The starting design is a nanobody set against a bacterial two-component response regulator, which it meets mainly along two helices and the loop leading into the second.

Target: MSESAQSISDKAILCVDDEAIILLALQQELKRNLGNQFIYERAKSAEDALRILDELSKDGIHVILIISDWLMPGMKGDEFIEIVKQTYPEIKVIMITGQADKAAIERVSSISSVAAVLKKPWRAEELIHTVRSTCSTCL

Starting nanobody: EVQLVESGGGLVQAGGSLRLSCVASGIGDGLDFAAWYRQPPGNERDWVATIRRENAFEADSVKGRFTVSRDNAKNTLYLQMNSLEPEDTATYYCWDISSDIWGQGTLVTVSS

Predicted structure:
């Protein structure tokens, strides 16, 4: 008897942004280009993202990519990414921001798990190219 | 069913020290993945520190002055606060990330 344990994948992509419209736009663009082979999770804050990451890990779902906003209330994106790097070192990170603190950008760019920093509004082609380049072996 | 009770807050002069405690109780385990947040008067809640197992992370604004730690035997999360400044005045909250349970908070007032 063949068991297809998950019909697509035990892999997830997590988008983190405090603006619901941005989360929807990211999910729609990713799903259009990458299909239904991933679980697409959304978090409205870094705190929500940490809870979701803990839950997914316990459920055996491997988050391969986080696409995160930079400036959020509470825990900032750069602080969030430091925790992710230590806790889930295999996860690749793309940062998207509408604002740039030049010092924060330089600090984040030195983190080995951060693949790119993209500016809002993004172009669809640039986002998808970055995702494919970042996760070329895991997609 | 995890319950979190913070303690150790109070009034302290600038330059002083305090140690906050957060004791977890209830049916399940708590504080294996946990954090401290603070809410200054009239402001939003800000991240202070996070611990997961043996790995500790402190916000840049408190790095070098505050240390988060956990005593597994007592199921207690600590925040050691040194070199306190008036800007550290806030209600400090303990958060168990896995269960999404917050404590009721303990007030720290730092006078100049």
């Amino acid at each position: 008897m063949s068991e297809s344990a998950q019909s697509i994948s035990d892999k997830a992509i997590l988008c983190v942004d405090d603006e619901a419209i941005i989360l929807l736009a990211l999910q729609q663009e990713l799903k259009r280009n990458l299909g239904n082979q991933f679980i697409y999770e959304r978090a409205k804050s870094a705190e929500d993202a940490l809870r979701i990451l803990d839950e997914l890990s316990k459920d055996g779902i491997h988050v391969i990519l986080i696409i995160s906003d930079w400036l959020m209330p509470g825990m900032k994106g750069d602080e969030f990414i430091e925790i992710v790097k230590q806790t889930y070192p295999e996860i690749k990170v793309i940062m998207i921001t509408g604002q740039a603190d030049k010092a924060a950008i330089e600090r984040v760019s030195s983190i080995s798990s951060v693949a790119a920093v993209l500016k809002k509004p993004w172009r669809a082609e640039e986002l998808i190219h970055t995702v494919r380049s970042t996760c070329s072996t895991c997609l | 069913e995890v319950q979190l009770v913070e303690s150790g807050g109070g009034l302290v002069q600038a330059g002083g020290s305090l140690r906050l405690s957060c004791v977890a109780s209830g049916i399940g385990d708590g504080l294996d993945f946990a954090a401290w947040y603070r809410q200054p008067p009239g402001n939003e809640r800000d991240w202070v520190a996070t611990i997961r197992r043996e790995n500790a992370f402190e916000a840049d604004s408190v790095k070098g002055r505050f240390t988060v730690s956990r005593d597994n035997a007592k199921n207690t999360l600590y925040l050691q606060m040194n070199s306190l400044e008036p800007e550290d005045t806030a209600t400090y909250y303990c958060w168990d990330i896995s269960s999404d349970i917050w404590g009721q908070g303990t007030l720290v007032t730092v006078s100049s």

Residues are numbered sequentially along each chain, not by an antibody scheme. All structures and binding effects here come from computation, and none has been measured.

On the target's first contact helix, the binder's F33 (CDR1) rests on L50 and D54, while framework Y37 hydrogen-bonds to E47. CDR3 lies alongside: W95 meets target E47, I97 meets L50 and R51, S98 hydrogen-bonds to D54 and K58, and D100 pairs with R51. Framework W47 covers target M75, E79 and I83, and the CDR2 residues T50, R52 and F57 reach I83, Q86 and T87 on the second helix. Each mutant is compared with the baseline, the best design so far, and all substitutions are in the binder.

Would the I97D mutant be preferred over the baseline for engaging the target?

Prediction: No, the baseline binds far better. The CDR3 isoleucine lies against target L50 and R51, and with aspartate there, no reliable binding pose emerges. Although R51 could offer a salt bridge, a charge probably sits poorly beside a leucine and between the acidic E47 and D54.

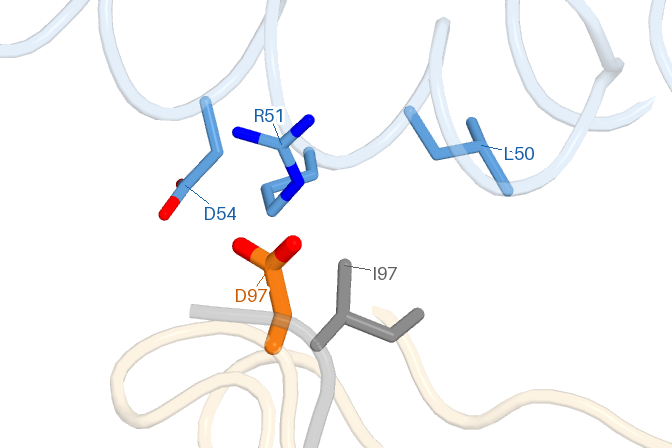
I97D laid onto the baseline pose near target L50, R51 and D54, with the old side chain gray, the new one orange and target residues blue. Here and below, any dashes link polar atoms that lie close in one sampled model; some don't hold up in repeat predictions, and the text doesn't count them.

Does F57G hurt binding to the target?

Prediction: No, it is essentially neutral. The CDR2 ring covers target I83 and Q86, whereas glycine only grazes Q86. The binder shifts, so that its F33 reaches target T87 and Y88, its Y37 trades E47 for E79, and its W47 leaves M75. These gains and losses may cancel, and the baseline stays.

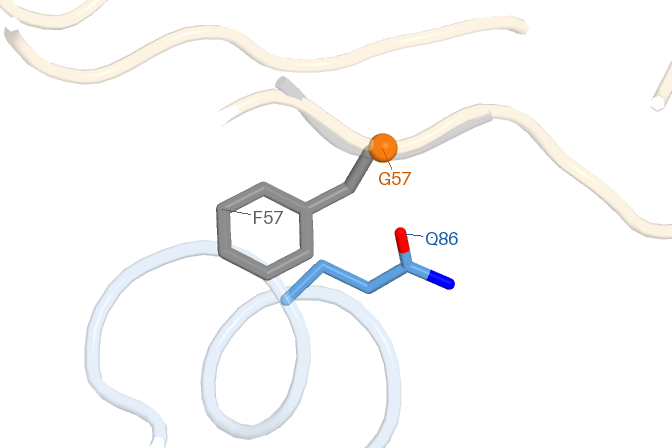
F57G near target Q86, with the old binder laid onto the new pose.

Would the S98H mutant bind better or worse than the baseline?

Prediction: Better. Serine in CDR3 hydrogen-bonds to target D54 and K58. Histidine gives up K58 but keeps the D54 bond and also lays its ring against that residue. This fuller contact may outweigh the binder's F33 slipping off target L50 and D54. An unfavorable approach of binder D60 to target D78 also disappears. S98H joins the baseline.

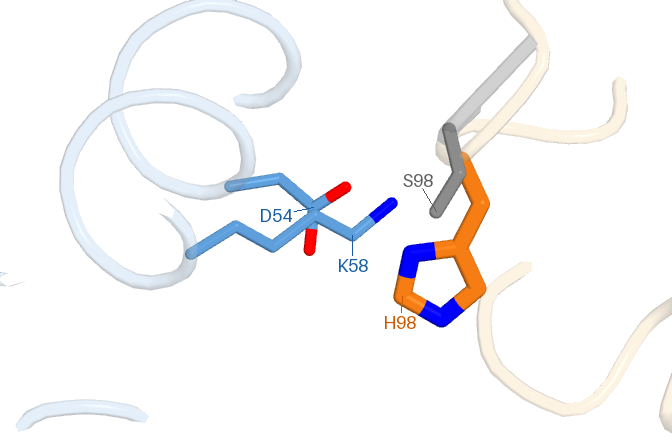
S98H beside target D54 and K58.

In which direction does T50L shift affinity?

Prediction: Upward. Both threonine and leucine at this CDR2 position touch target I83, but the larger, wholly nonpolar leucine plausibly suits it better in this pose. The binder's F33 also settles back onto target L50 and D54, though the D60 approach to target D78 returns. T50L is carried forward.

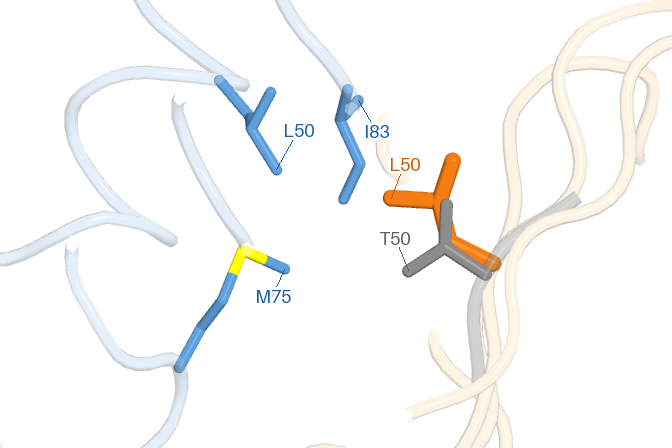
T50L among target L50, M75 and I83.

What is F33V/L50F/I97S likely to do to binding?

Prediction: Diminish it sharply. In the baseline, the binder's F33 covers target L50 and D54, its L50 meets I83, and its I97 now only brushes the first helix. The mutant has no dependable pose. Shrinking two nonpolar side chains while enlarging a third may spoil the fit, but their separate effects are unknown.

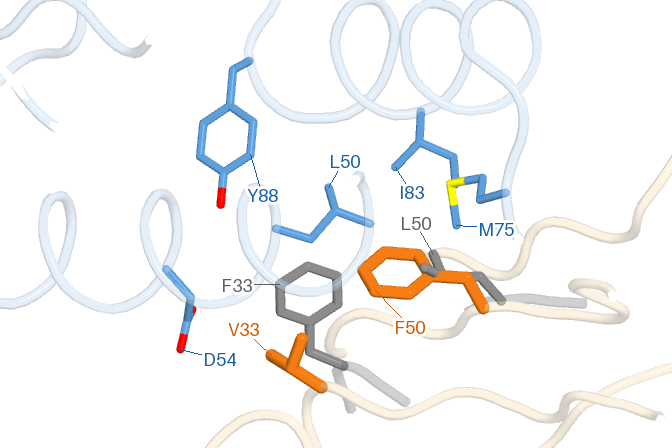
L50F and F33V near target L50, D54, M75, I83 and Y88.

Were the binder to carry A59N/W95N/H98R, how would it fare against the baseline?

Prediction: Far worse. The binder's A59 hardly reaches target E79, but its W95 rests on E47 and its H98 bonds to D54. With all three replaced, no convincing complex forms. Losing two contacting rings from CDR3 is a plausible cause, though no single substitution can be blamed.

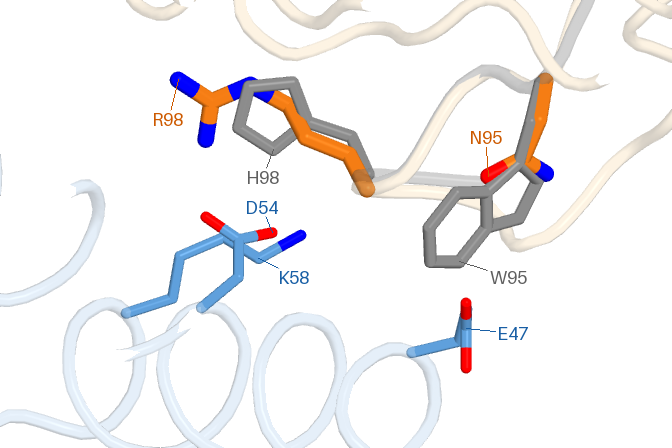
H98R and W95N laid onto the baseline pose near target E47, D54 and K58.

Would the F33L/R52F/F57G mutant be preferred over the baseline?

Prediction: Yes, it binds better. In CDR2, R52 rests on target T87 alone, whereas phenylalanine spans L50, D54, I83, T87 and Y88, a largely nonpolar patch bridging both helices. The binder's L33 lies on target L50 and R51, and its G57 keeps little contact.

The pose moves as well. Binder R53 gains a salt bridge to target D54, and the binder's L50 leaves I83 for the target's own L50. The broad reach of F52 is suggestive, but this comparison cannot divide the credit. All three substitutions enter the baseline.

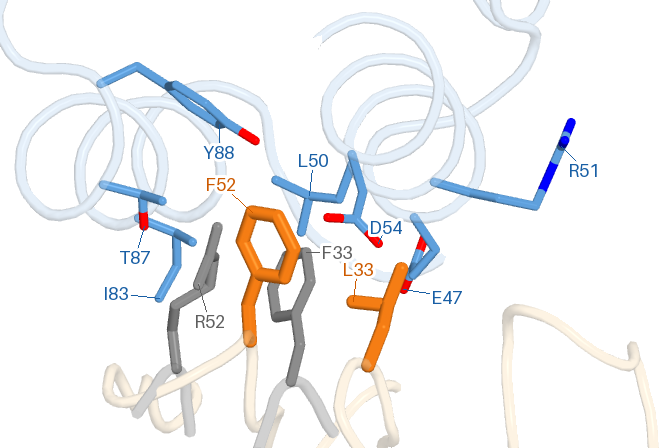
R52F and F33L with target E47, L50, R51, D54, I83, T87 and Y88.

Does L33F/L50V/I97T hurt binding?

Prediction: Yes, binding suffers greatly. The restored F33 touches the same target L50 and R51 as leucine does, but the pose shifts. The binder's V50 loses target L50 and only skims M75 and I83, while its T97 loses the E47 contact that isoleucine now makes. Looser packing may explain the drop, although the three substitutions cannot be separated.

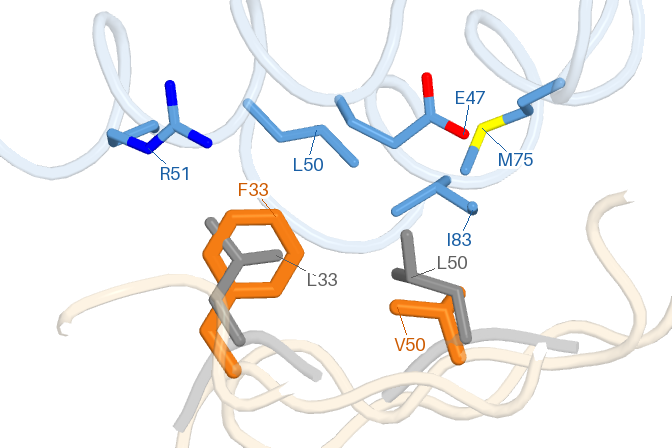
L33F and L50V near target E47, L50, R51, M75 and I83.

Would the I97V mutant bind better or worse than the baseline?

Prediction: Neither; about the same. Valine rests on target E47 just as isoleucine does. It remains branched and nonpolar, and the missing carbon seems to matter little. The baseline keeps I97.

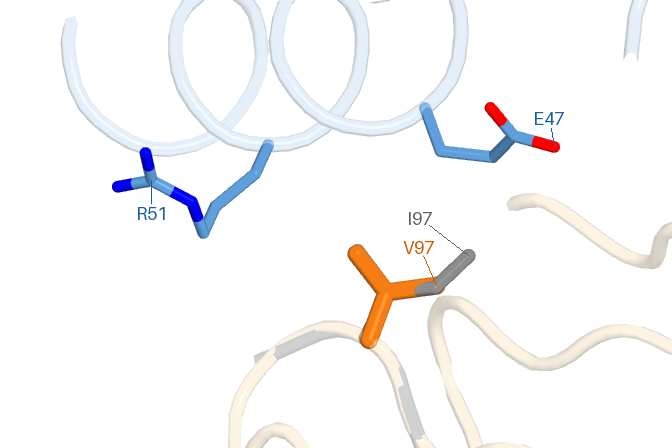
I97V beside target E47 and R51.

Which way does N55D move affinity?

Prediction: Steeply downward. In CDR2, N55 lies against target Q86 and hydrogen-bonds to T87. Aspartate has nearly the same shape, yet the mutant finds no reliable pose. It lacks the amide's hydrogen-bond donor and brings a negative charge to an already acidic target face, and either change could be responsible.

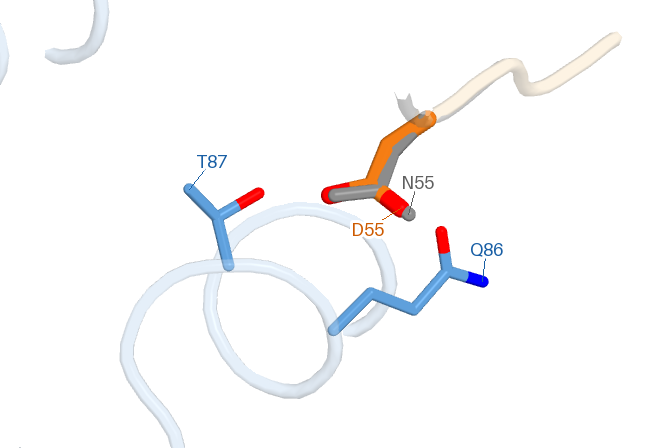
N55D laid onto the baseline pose beside target Q86 and T87.

What is F52R likely to do to binding?

Prediction: Weaken it greatly. Arginine forms a salt bridge with target D54 and hydrogen-bonds to T87 and Y88, but it gives up the ring's contact with target L50 and I83. The binder's neighboring R53 also loses its bonds to D54 and Y88. The new polar contacts thus seem to replace existing ones while sacrificing nonpolar burial. This single reversal shows that the current baseline depends on F52.

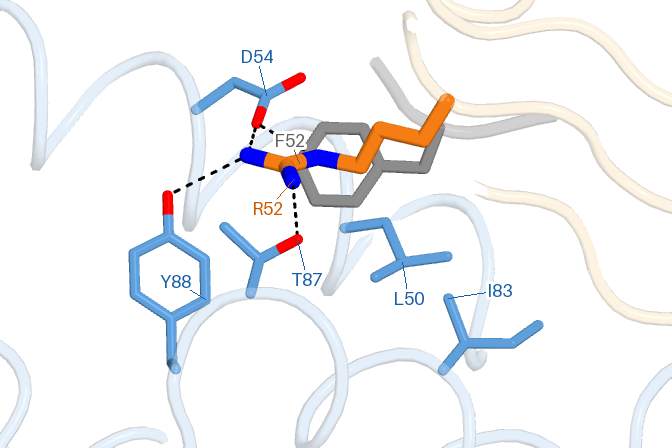
F52R among target L50, D54, I83, T87 and Y88.

Were the binder to carry F52L/A59F/I97F, how would it compare with the baseline?

Prediction: Far worse. The mutant removes the ring spanning the two target helices and adds rings at A59, which grazes target E79, and at I97, which meets E47. No credible pose results. Leucine may underfill its site, or the new rings may crowd theirs.

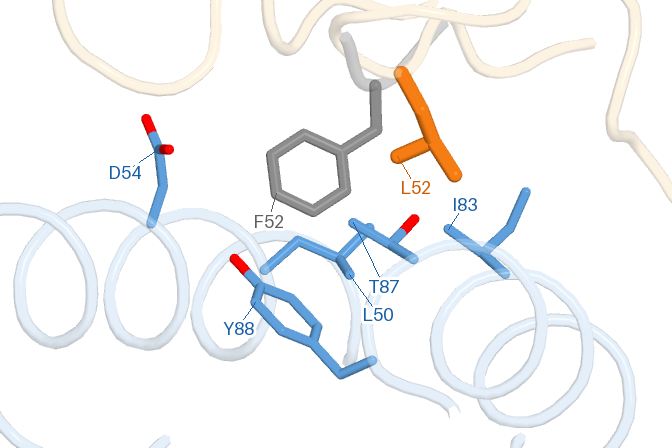
F52L laid onto the baseline pose among target L50, D54, I83, T87 and Y88.

Would the A56H mutant be preferred over the baseline?

Prediction: No; neither binds better. Alanine and histidine at this CDR2 position both make only glancing contact with target I83 and Q86. The extra bulk apparently finds nothing to grip, and A56 stays.

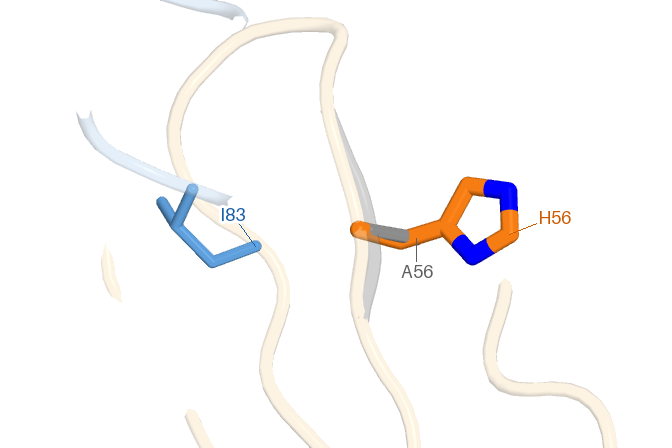
A56H near target I83.

Does L50T/E58Y hurt binding?

Prediction: No, it helps. The binder's position 50 returns to threonine and moves from target L50 to M75. In CDR2, E58 has no lasting target contact, whereas Y58 makes a backbone hydrogen bond with target E79. Binder D60 loses its own backbone bond to E79, along with its unfavorable approach to D78.

Elsewhere, binder W47 gains target K76 and binder R53 gains T87, although binder D32 draws near the like-charged D54. Less negative charge near the target's acidic D78 and E79 may help, but neither substitution is tested alone. Both are carried forward.

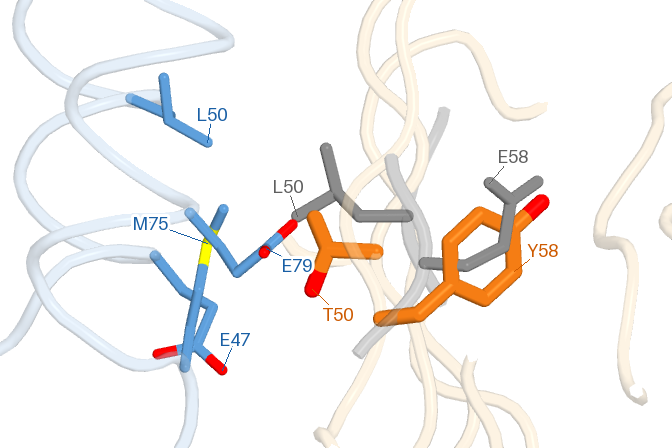
L50T and E58Y with target E47, L50, M75 and E79.

Would the F52Y mutant bind better or worse than the baseline?

Prediction: About the same. Tyrosine keeps all the phenylalanine's contacts and adds hydrogen bonds to target D54 and Y88, while binder R53 loses its contact with T87. The new bonds may only repay the cost of taking a hydroxyl out of water. F52 stays.

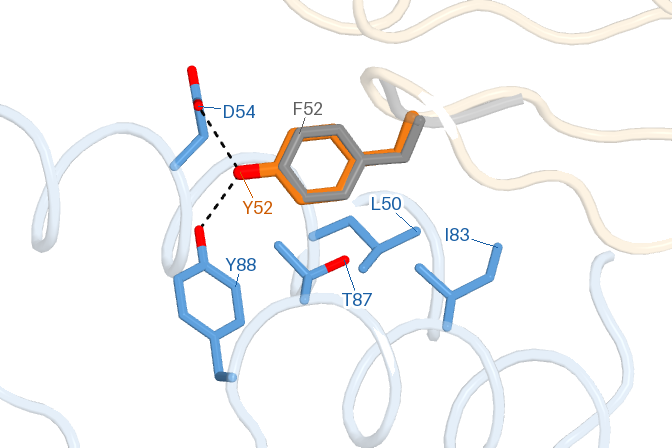
F52Y among target L50, D54, I83, T87 and Y88.

The best design overall carries F33L/R52F/F57G/E58Y/S98H, with position 50 back at threonine. Its modelled interface is confident, and it is predicted to bind far better than the start.

Final nanobody: EVQLVESGGGLVQAGGSLRLSCVASGIGDGLDLAAWYRQPPGNERDWVATIFRENAGYADSVKGRFTVSRDNAKNTLYLQMNSLEPEDTATYYCWDIHSDIWGQGTLVTVSS

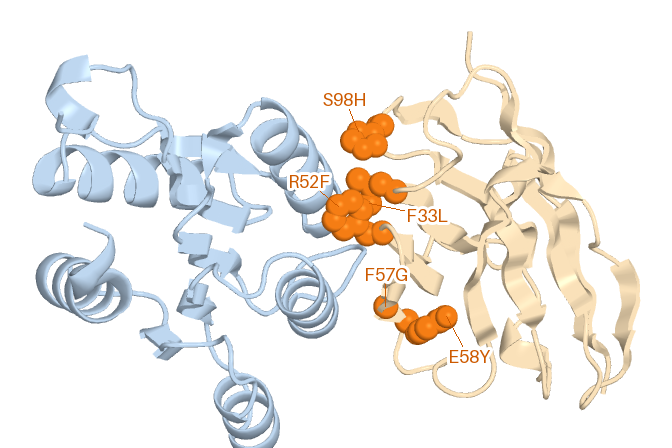
The final complex, with the target pale blue, the binder pale orange and side chains that differ from the start as orange spheres.

The predictions favor an aromatic ring at binder position 52, phenylalanine or tyrosine, covering the target patch of L50, I83, T87 and Y88. Around it, they favor histidine at 98 against target D54, a neutral amide at 55 beside Q86 and T87, and isoleucine or valine at 97 against E47. Binder R53 bridges to target D54, Y37 and W95 meet E47, and W47 covers the G74 to K76 loop, though none is varied alone. L33 and Y58 are supported only in combination. The choice between leucine and threonine at 50 may depend on its surroundings, while 56 and 57 appear tolerant.

The predictions disfavor aspartate at binder positions 55 and 97, arginine in place of the ring at 52, and combinations that shrink several packing side chains at once. On this target, extra hydrogen bonds are not expected to make up for lost nonpolar contact between the two helices.